Client: The target is a STAS domain-containing protein from Halomonadaceae: MTTLLSMPQVSLIAQPCALAVQGDLNVNAAAELAAAGVKWLESSRLADVVLDFSGVTKASSAAISVLFEWLRACHSLGIVVTSIALSTPLERLTSLAELDALIGSPNAEA

The starting nanobody, numbered sequentially along its chain, is: QVQLVESGGGLVQAGGSLRLSCAASGSISTYLRVGWYRQAPGKQRELVAAILIGGRIYYADSVKGRFTLSRDNAKNTVYLQMNSLKPEDTAVYYCNVKYLENYWGQGTQVTVSS

Structure prediction before any mutation:
């Protein structure tokens, strides 16, 4: 377990096959956390990884943006994301945003 | 490249059941957003059920309580169990997997006769 980034309200922690966020992932922290996670993924040489946002204390669009930046990085690097864990407030926010997009655009470009 | 293969469609009497399967080939991250859409003739494609990021499952009101969506990650396969089928469920059913790009199956016909 290795702390990759420690900020006043949020930490980024690496485990053997997991990248974990704990605390308040707000807009002020998002860019730095995203970059640190991407850098770790690039150097990791992992075949697969867990993205663990279960420790994120508040729902925010910044946290969703960081999640998707890491998903893009894993895709580019050929790393399979085996699980995404979301905290309850974050799960609630992502579900609402996804449903709006899915229901509103049933014939989106395939 | 990912390919999706749907199976399990067919002709069934009203009140009957069918189980649709969608198997993904290729190496992809765990299904981020996996679902079933359906399209009846002359209508727009509509969302039937989906597994959202984080694992929550959504059902359209017209199928809630009758359809069950489940996933078997070991087999890279998603299932739609359809019970208490009605003629208005008649449609081509499409499997959709969304990652950075959309992947669609070619569809499987479900026909419910009265």
């Amino acid at each position: 377990m290795t702390t990759l980034l420690s900020m006043p309200q949020v930490s980024l922690i690496a485990q053997p096959c997991a990248l974990a966020v704990q605390g308040d992932l707000n807009v002020n922290a998002a860019a730095e956390l995203a970059a640190a996670g991407v850098k770790w993924l690039e150097s990791s040489r992992l075949a697969d990884v867990v993205l663990d946002f279960s420790g994120v204390t508040k729902a925010s669009s910044a946290a969703i943006s960081v999640l998707f930046e890491w998903l893009r990085a894993c895709h580019s690097l050929g790393i399979v994301v085996t699980s995404i864990a979301l905290s309850t407030p974050l799960e609630r926010l992502t579900s609402l945003a996804e449903l709006d997009a899915l229901i509103g655009s049933p014939n989106a470009e395939a | 490249q990912v390919q999706l293969v749907e199976s399990g469609g067919g002709l069934v009497q009203a009140g009957g059941s069918l189980r649709l399967s969608c198997a993904a080939s290729g190496s992809i991250s765990t299904y981020l957003r996996v679902g079933w859409y359906r399209q009846a003739p002359g209508k727009q494609r509509e969302l039937v059920a989906a597994i959202l990021i984080g694992g929550r499952i959504y059902y359209a009101d017209s199928v809630k309580g009758r359809f069950t969506l489940s996933r078997d990650n070991a087999k890279n396969t998603v299932y739609l169990q359809m019970n208490s089928l009605k003629p208005e469920d008649t449609a081509v059913y499409y499997c959709n997997v969304k990652y950075l790009e959309n992947y669609w199956g070619q569809g499987t016909q479900v026909t419910v006769s009265s």

Consultant: All the structures and binding effects I describe are computed predictions, not laboratory measurements.

Client: What do the binder mutations Ile28Val and Leu100Phe do?

Consultant: Ile28 in CDR1 grazes target Val80, and Leu100 in CDR3 rests against Arg72 and His75 on a target helix. Predicted affinity rises, making this mutant the running best. Val28 has no steady contact, while Phe100 additionally reaches target Leu71. The larger ring may cover more of the helix, but neither mutation is tested alone here.

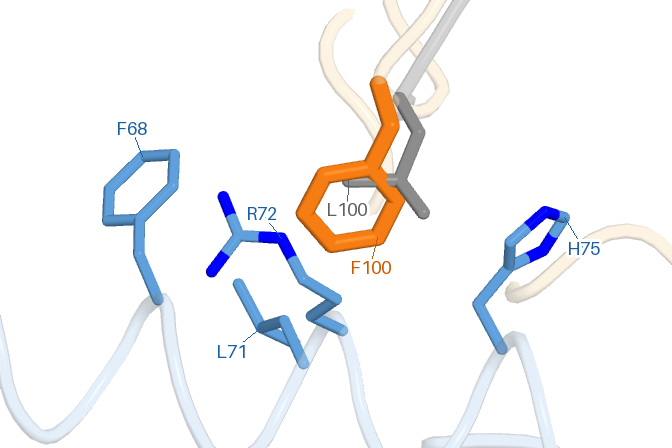
Leu100Phe beside target Phe68, Leu71, Arg72 and His75, with the old side chain gray, the new one orange and target residues blue. These views use one predicted model apiece and draw its polar contacts as dashes; a bond that most other predictions lack is treated as absent in the text.

Client: What about Ile53Lys with Tyr99His?

Consultant: Ile53 in CDR2 lies against target Phe68, Ile84 and Glu98, and its backbone hydrogen-bonds to that glutamate. Tyr99 in CDR3 brushes target His75. Predicted affinity falls sharply, and no reliable binding arrangement emerges. A charged lysine probably suits the largely hydrophobic surroundings of position 53 poorly, though His99 could contribute.

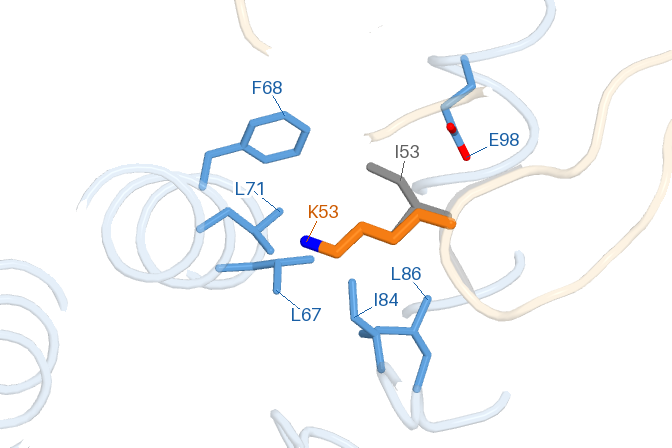
Ile53Lys laid onto the earlier pose, near target Phe68, Ile84 and Glu98.

Client: And Gly54Leu, Arg56Trp, Tyr99Asp and Phe100His together?

Consultant: In CDR2, Gly54 skims target Ile84 and Leu86, and Arg56 skims target Glu91 and Ser95. Tyr99 and Phe100 meet the target's His75 helix. There is a large fall in predicted affinity, with no dependable placement of the binder. Added bulk in CDR2 or added polarity in CDR3 could be responsible.

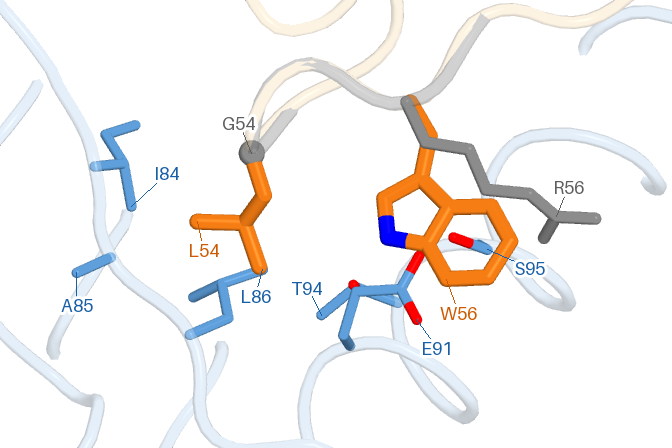
Arg56Trp and Gly54Leu laid onto the earlier pose, near target Ile84, Leu86, Glu91 and Ser95.

Client: Suppose we combine Ser29Trp, Ile53Pro, Phe100Asn and Asn102Arg?

Consultant: Ser29 hydrogen-bonds to the backbone of target Val81, Ile53 and Phe100 make hydrophobic contacts, and Asn102 lightly meets the target's tail at Asn107 to Glu109. Predicted affinity falls steeply, leaving the complex uncertain. Several losses are plausible: tryptophan lacks serine's hydroxyl, proline cannot donate a backbone hydrogen bond, and asparagine offers little nonpolar surface.

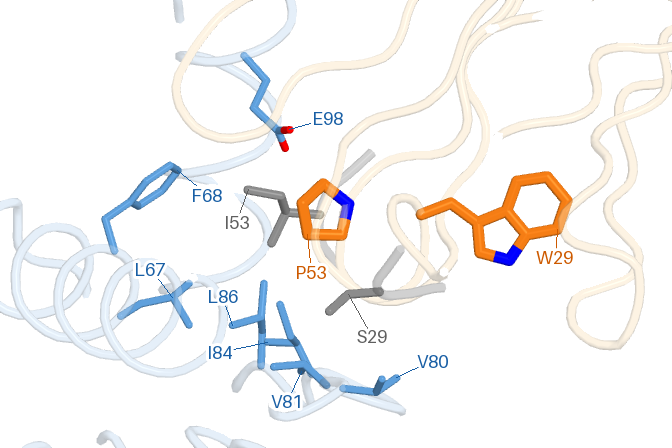
Ile53Pro and Ser29Trp laid onto the earlier pose, near target Phe68, Val81, Ile84 and Glu98.

Client: How do Ser29Thr, Arg33Tyr, Leu52Ser and Tyr99Trp fare?

Consultant: Ser29 bonds to target Val81, Arg33 forms a salt bridge with target Glu98, and Tyr99 grazes target His75. Leu52 in CDR2 sits on Ser95, Glu98 and Leu99 of another target helix. This mutant's predicted affinity falls a long way, and its position is unresolved. Losing leucine's packing is one candidate, but four simultaneous mutations obscure the cause.

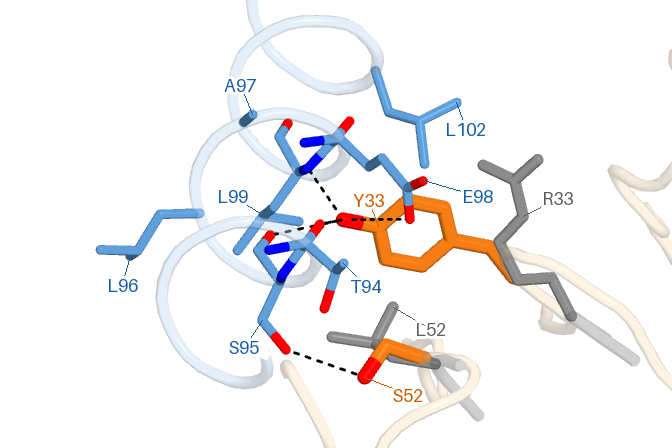
Arg33Tyr and Leu52Ser beside target Ser95, Glu98, Leu99 and Leu102.

Client: What does Glu101Tyr do alone?

Consultant: Glu101 in CDR3 has only a light contact with target His75. Predicted affinity falls. Tyr101 finds no steady partner, although binder Arg33 and Leu47 gain contact with target Leu102. The contacts don't readily explain the decline.

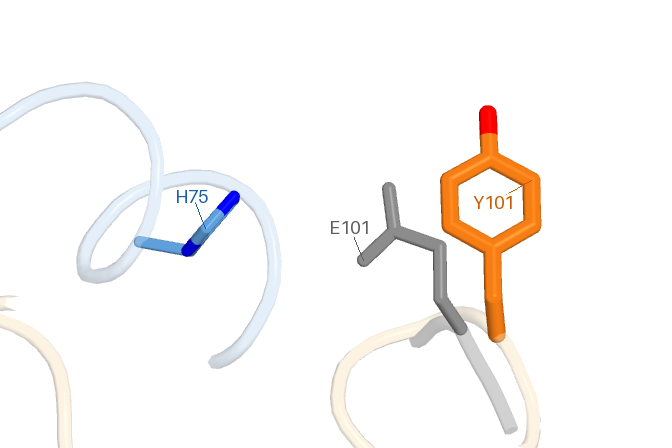
Glu101Tyr beside target His75.

Client: How about Ile53His and Tyr58Pro?

Consultant: Ile53 occupies the patch around target Phe68 and Ile84, while Tyr58 in CDR2 leans on target Leu99. The fall in predicted affinity is large, and no convincing complex forms. Histidine may be too polar for that patch, and proline both removes an aromatic ring and could distort the binder's backbone.

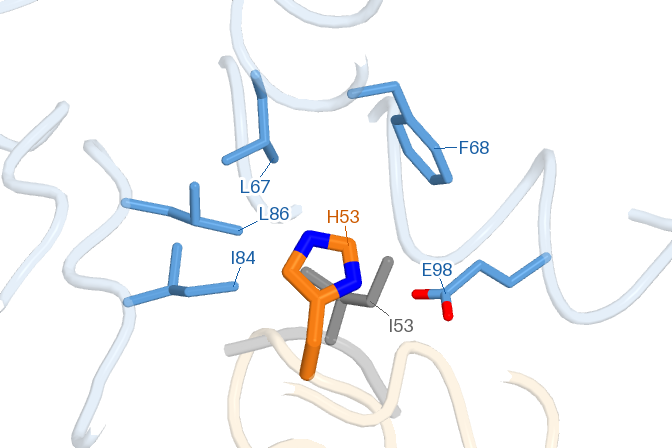
Ile53His laid onto the earlier pose, near target Phe68, Ile84 and Glu98.

Client: What happens with Tyr31Leu, Arg33Lys, Leu52Phe and Phe100Tyr?

Consultant: Tyr31 in CDR1 has no stable contact, Arg33 pairs with target Glu98, Leu52 covers target Ser95 to Leu99, and Phe100 meets target Leu71, Arg72 and His75. Predicted affinity falls heavily, without a trustworthy arrangement. These chemically modest swaps may disturb a close fit, though this mutant cannot show where.

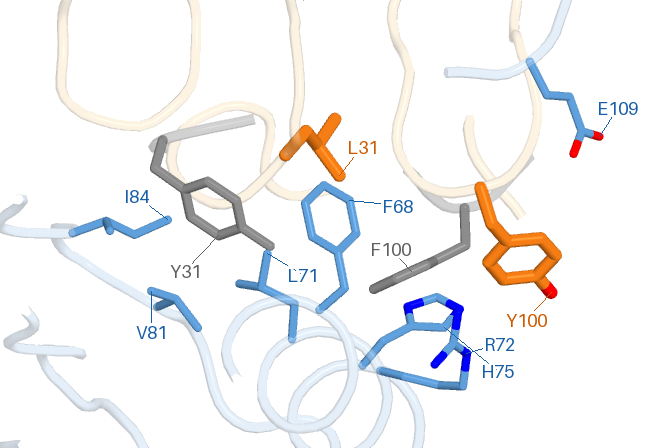
Phe100Tyr and Tyr31Leu laid onto the earlier pose, near target Leu71, Arg72, His75 and Val81.

Client: And Thr30Arg, Arg33Ala, Lys98Arg and Tyr99Trp?

Consultant: Thr30 has no steady contact, Arg33 holds the salt bridge to target Glu98, Lys98 touches target Leu102, and Tyr99 brushes target His75. Predicted affinity rises greatly, and this becomes the running best.

Trp99 nestles against target Phe68, Glu98, Ala101 and Leu102, hydrogen-bonding to Glu98. Arg98 keeps the Leu102 contact and adds a hydrogen bond to the backbone of target Ser105. Arg30 and Ala33 touch the target only lightly. Tryptophan supplies both a broad nonpolar face and a hydrogen-bond donor, yet it also appears in the unsuccessful mutant containing Tyr33. Perhaps the small Ala33 makes room for it, but the credit belongs to the combination.

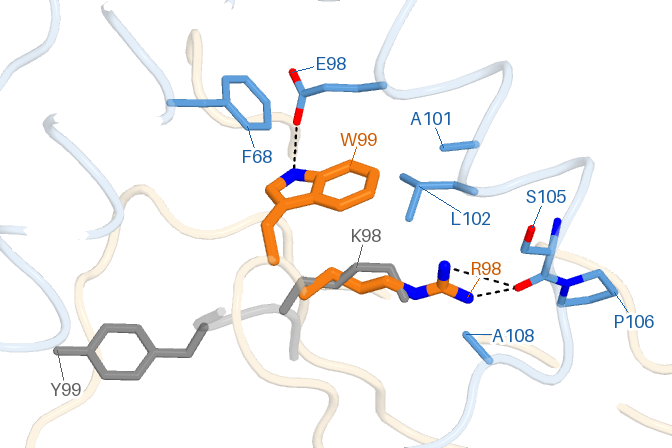
Tyr99Trp and Lys98Arg, with the old binder laid onto the new pose, near target Phe68, Glu98, Leu102 and Ser105.

Client: From there, what do Leu52Phe and Tyr58Gly do?

Consultant: Leu52 rests on target Ser95, Glu98 and Leu99, with Tyr58 alongside on target Leu99 and Ile103. Predicted affinity falls markedly, and the binder has no reliable placement. Phenylalanine could crowd the helix, while glycine would leave its hydrophobic residues uncovered.

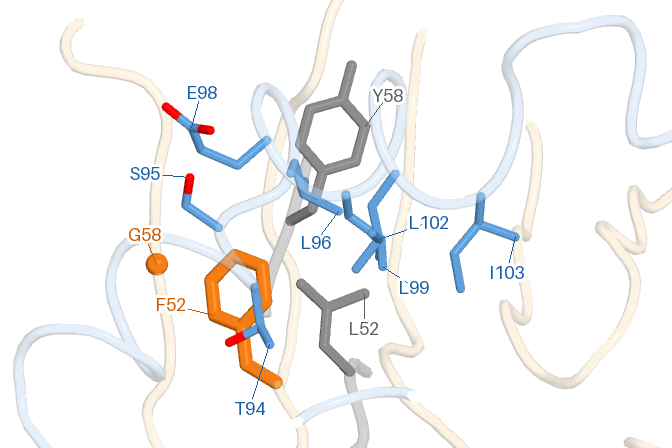
Leu52Phe and Tyr58Gly beside target Ser95, Glu98, Leu99 and Ile103.

Client: What about Ile53Ala, Gly54Thr, Phe100Ser and Tyr103Phe?

Consultant: Ile53 contacts target Phe68, Thr94 and Glu98, and Phe100 spans target Phe68, Leu71, Arg72 and His75. Gly54 skims target Leu86 and Glu98, and Tyr103 skims target His75. A steep fall in predicted affinity follows, with the complex poorly defined. Shrinking both hydrophobic side chains around target Phe68 is a plausible cause.

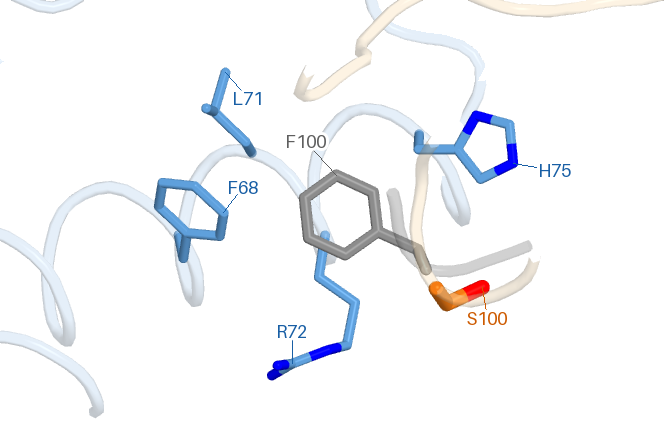
Phe100Ser laid onto the earlier pose, near target Phe68, Leu71, Arg72 and His75.

Client: What if the only mutation is Phe100Leu?

Consultant: That replaces the ring lying across those same four target residues. Predicted affinity is essentially unchanged, so the running best keeps Phe100. Leucine retains target Leu71, Arg72 and His75 but misses Phe68, and binder Ile53 loses target Thr94. In this background, a sizeable hydrophobic side chain seems sufficient without being aromatic.

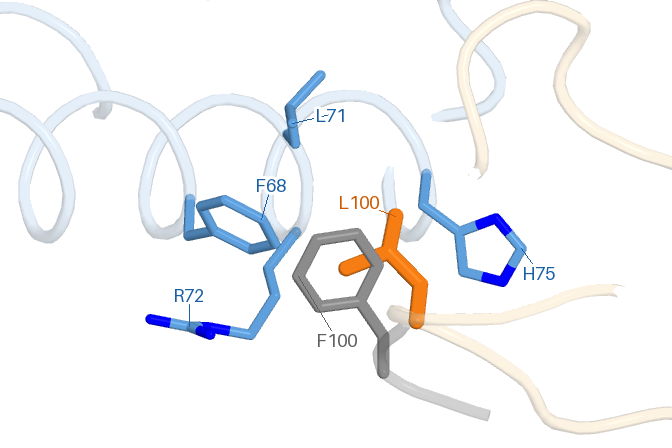
Phe100Leu beside target Phe68, Leu71, Arg72 and His75.

Client: And Leu52Phe by itself?

Consultant: Leu52 fits against target Ser95, Glu98 and Leu99. Predicted affinity falls sharply, and no credible arrangement remains. The rigid ring is probably too bulky here, which could also account for both earlier mutants containing it. Since the Ser52 mutant also fares badly, the site may need leucine's size as well as its hydrophobicity.

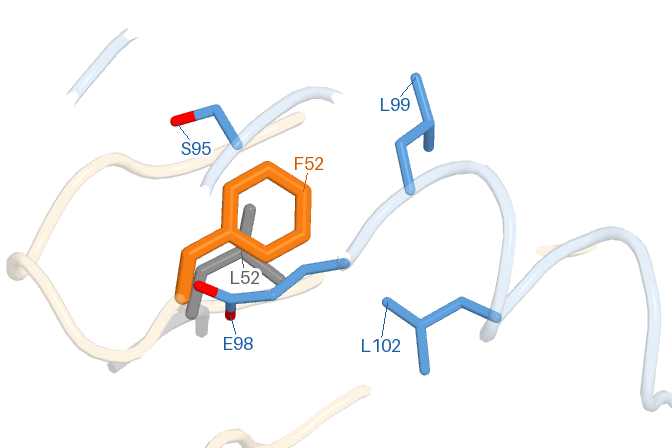
Leu52Phe beside target Ser95, Glu98, Leu99 and Leu102.

Client: What does Tyr31Gly do?

Consultant: In the running best, Tyr31 lies along target Val81 to Ile84, where a loop enters a strand, and hydrogen-bonds to the backbone of Thr82. Predicted affinity rises, giving a new running best. Gly31 only grazes target Leu71, Val81 and Ile84, but its neighbours gain: Ser29 recovers its hydrogen bond to target Val81, while Arg30 bonds backbone to backbone with Val81 and presses against target Thr82. Removing the side chain apparently lets CDR1 settle against the target's main chain.

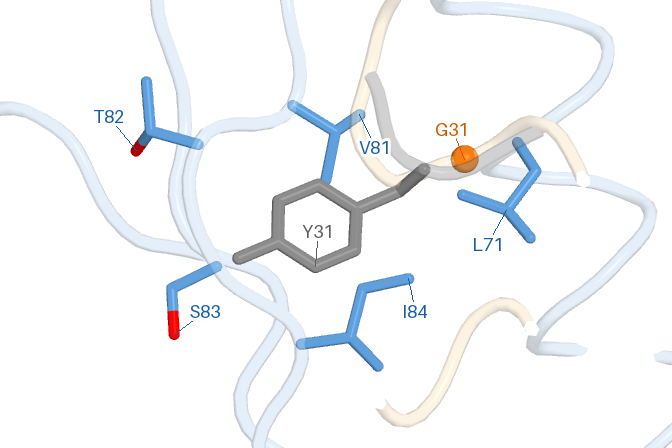
Tyr31Gly beside target Leu71, Val81, Thr82, Ser83 and Ile84.

Client: How do Arg30Val, Leu32Ser, Trp99Tyr and Phe100Asp work out?

Consultant: Arg30 holds target Val81 and Thr82, Leu32 has no steady contact, and Trp99 and Phe100 both lie against target Phe68 and nearby helical residues. Predicted affinity falls far, and the binding arrangement becomes uncertain. Aspartate puts a charge on a hydrophobic surface and tyrosine may not reproduce tryptophan's fit, though the CDR1 mutations could matter too.

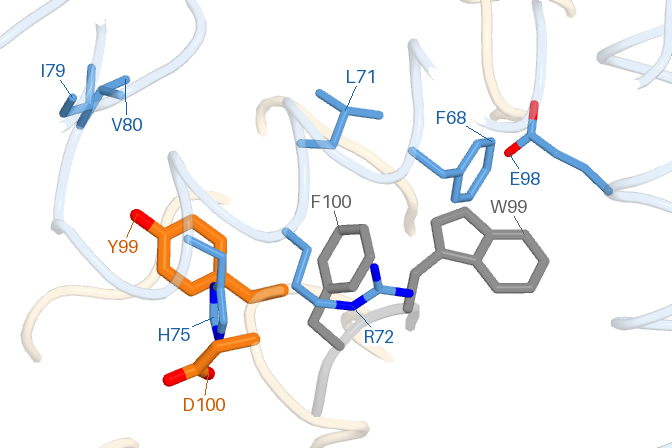
Trp99Tyr and Phe100Asp laid onto the earlier pose, near target Phe68, Leu71, His75 and Glu98.

Client: And Gly31Met with Arg56Asn?

Consultant: Gly31 sits lightly by target Leu71, Val81 and Ile84, and Arg56 now forms a salt bridge with target Glu91. The result is a large fall in predicted affinity. Met31 touches target Val81, but Arg30 loses its backbone bond there. Asn56 contacts and hydrogen-bonds to Glu91 without the charge pairing. Binder Leu47 and Ile53 also each lose a contact. Renewed bulk in CDR1, the lost salt bridge, or both may be to blame.

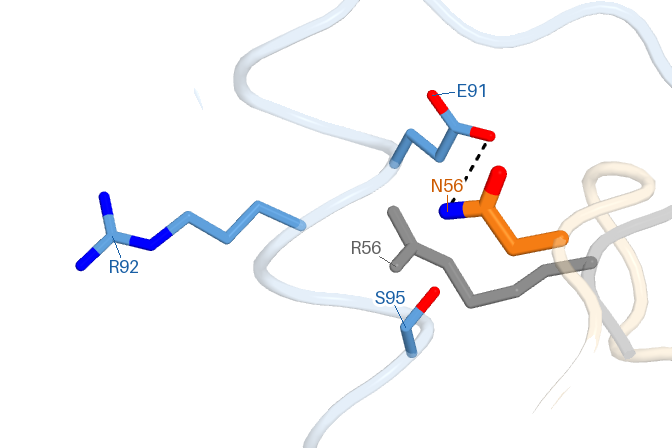
Arg56Asn beside target Glu91, Arg92 and Ser95.

Client: What about Ser27Thr, Ile53Leu, Arg56Ser and Arg98Gly?

Consultant: Ser27 grazes target Val80, Ile53 fills the patch by target Phe68 and Ile84, Arg56 pairs with target Glu91, and Arg98 engages target Leu102 and Ser105. Predicted affinity falls substantially. Thr27 changes little, and Leu53 keeps most contacts, trading target Thr94 for Leu71. Ser56, however, hardly reaches the target, Gly98 has no steady contact, and Trp99 loses its hydrogen bond to target Glu98. Removing the two arginines seems the likeliest explanation.

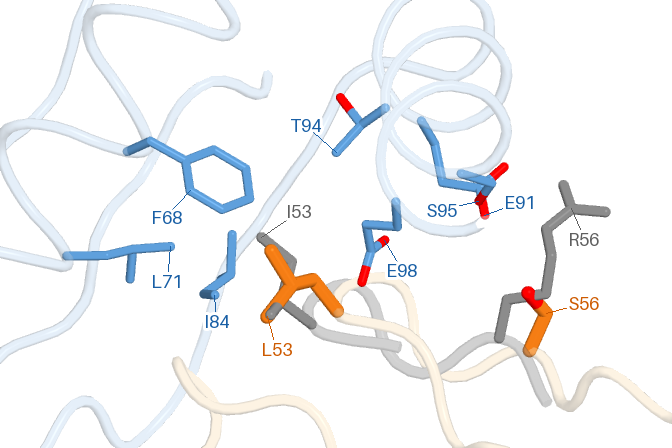
Ile53Leu and Arg56Ser beside target Phe68, Ile84, Glu91 and Glu98.

Client: Which design is best overall?

Consultant: The one carrying Ile28Val, Thr30Arg, Tyr31Gly, Arg33Ala, Lys98Arg, Tyr99Trp and Leu100Phe. Its predicted affinity is far above the starting design's, and its interface is modelled with confidence.

Its sequence is: QVQLVESGGGLVQAGGSLRLSCAASGSVSRGLAVGWYRQAPGKQRELVAAILIGGRIYYADSVKGRFTLSRDNAKNTVYLQMNSLKPEDTAVYYCNVRWFENYWGQGTQVTVSS

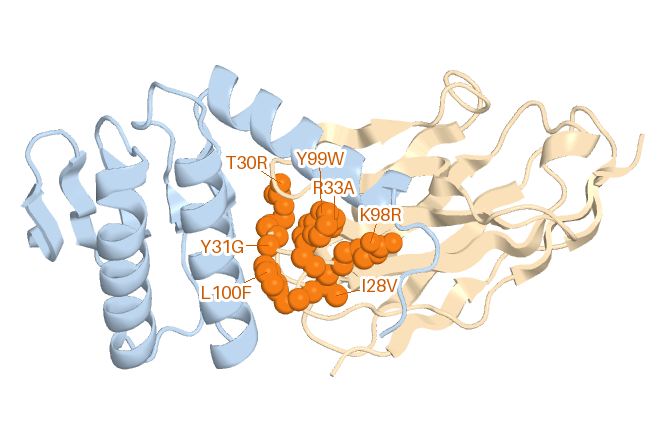
The whole final complex, with the target pale blue, the binder pale orange and side chains that differ from the start as orange spheres.

Client: So what does this target want from a binder?

Consultant: The predictions favor well-fitted hydrophobic side chains against its helices. On the binder, that means leucine at 52, an aliphatic residue such as isoleucine at 53, tyrosine at 58, and phenylalanine or leucine at 100. Tryptophan at 99, accompanied by alanine at 33, covers target Phe68 and Leu102 while hydrogen-bonding to Glu98.

Around that core, they favor Arg56 opposite target Glu91, Arg98 reaching the backbone of target Ser105, and glycine at 31, which appears to let Ser29 and Arg30 bond to target Val81. Binder Tyr37, Arg45, Leu47, Asn102 and Trp104 extend the interface along target Leu102 and the tail beyond it.

Single mutations argue against phenylalanine at 52 and tyrosine at 31 or 101. Less certainly, because the evidence comes from combined mutations, the predictions disfavor polar or very small residues at 52, 53 and 100, proline in CDR2, and loss of the arginines at 56 and 98.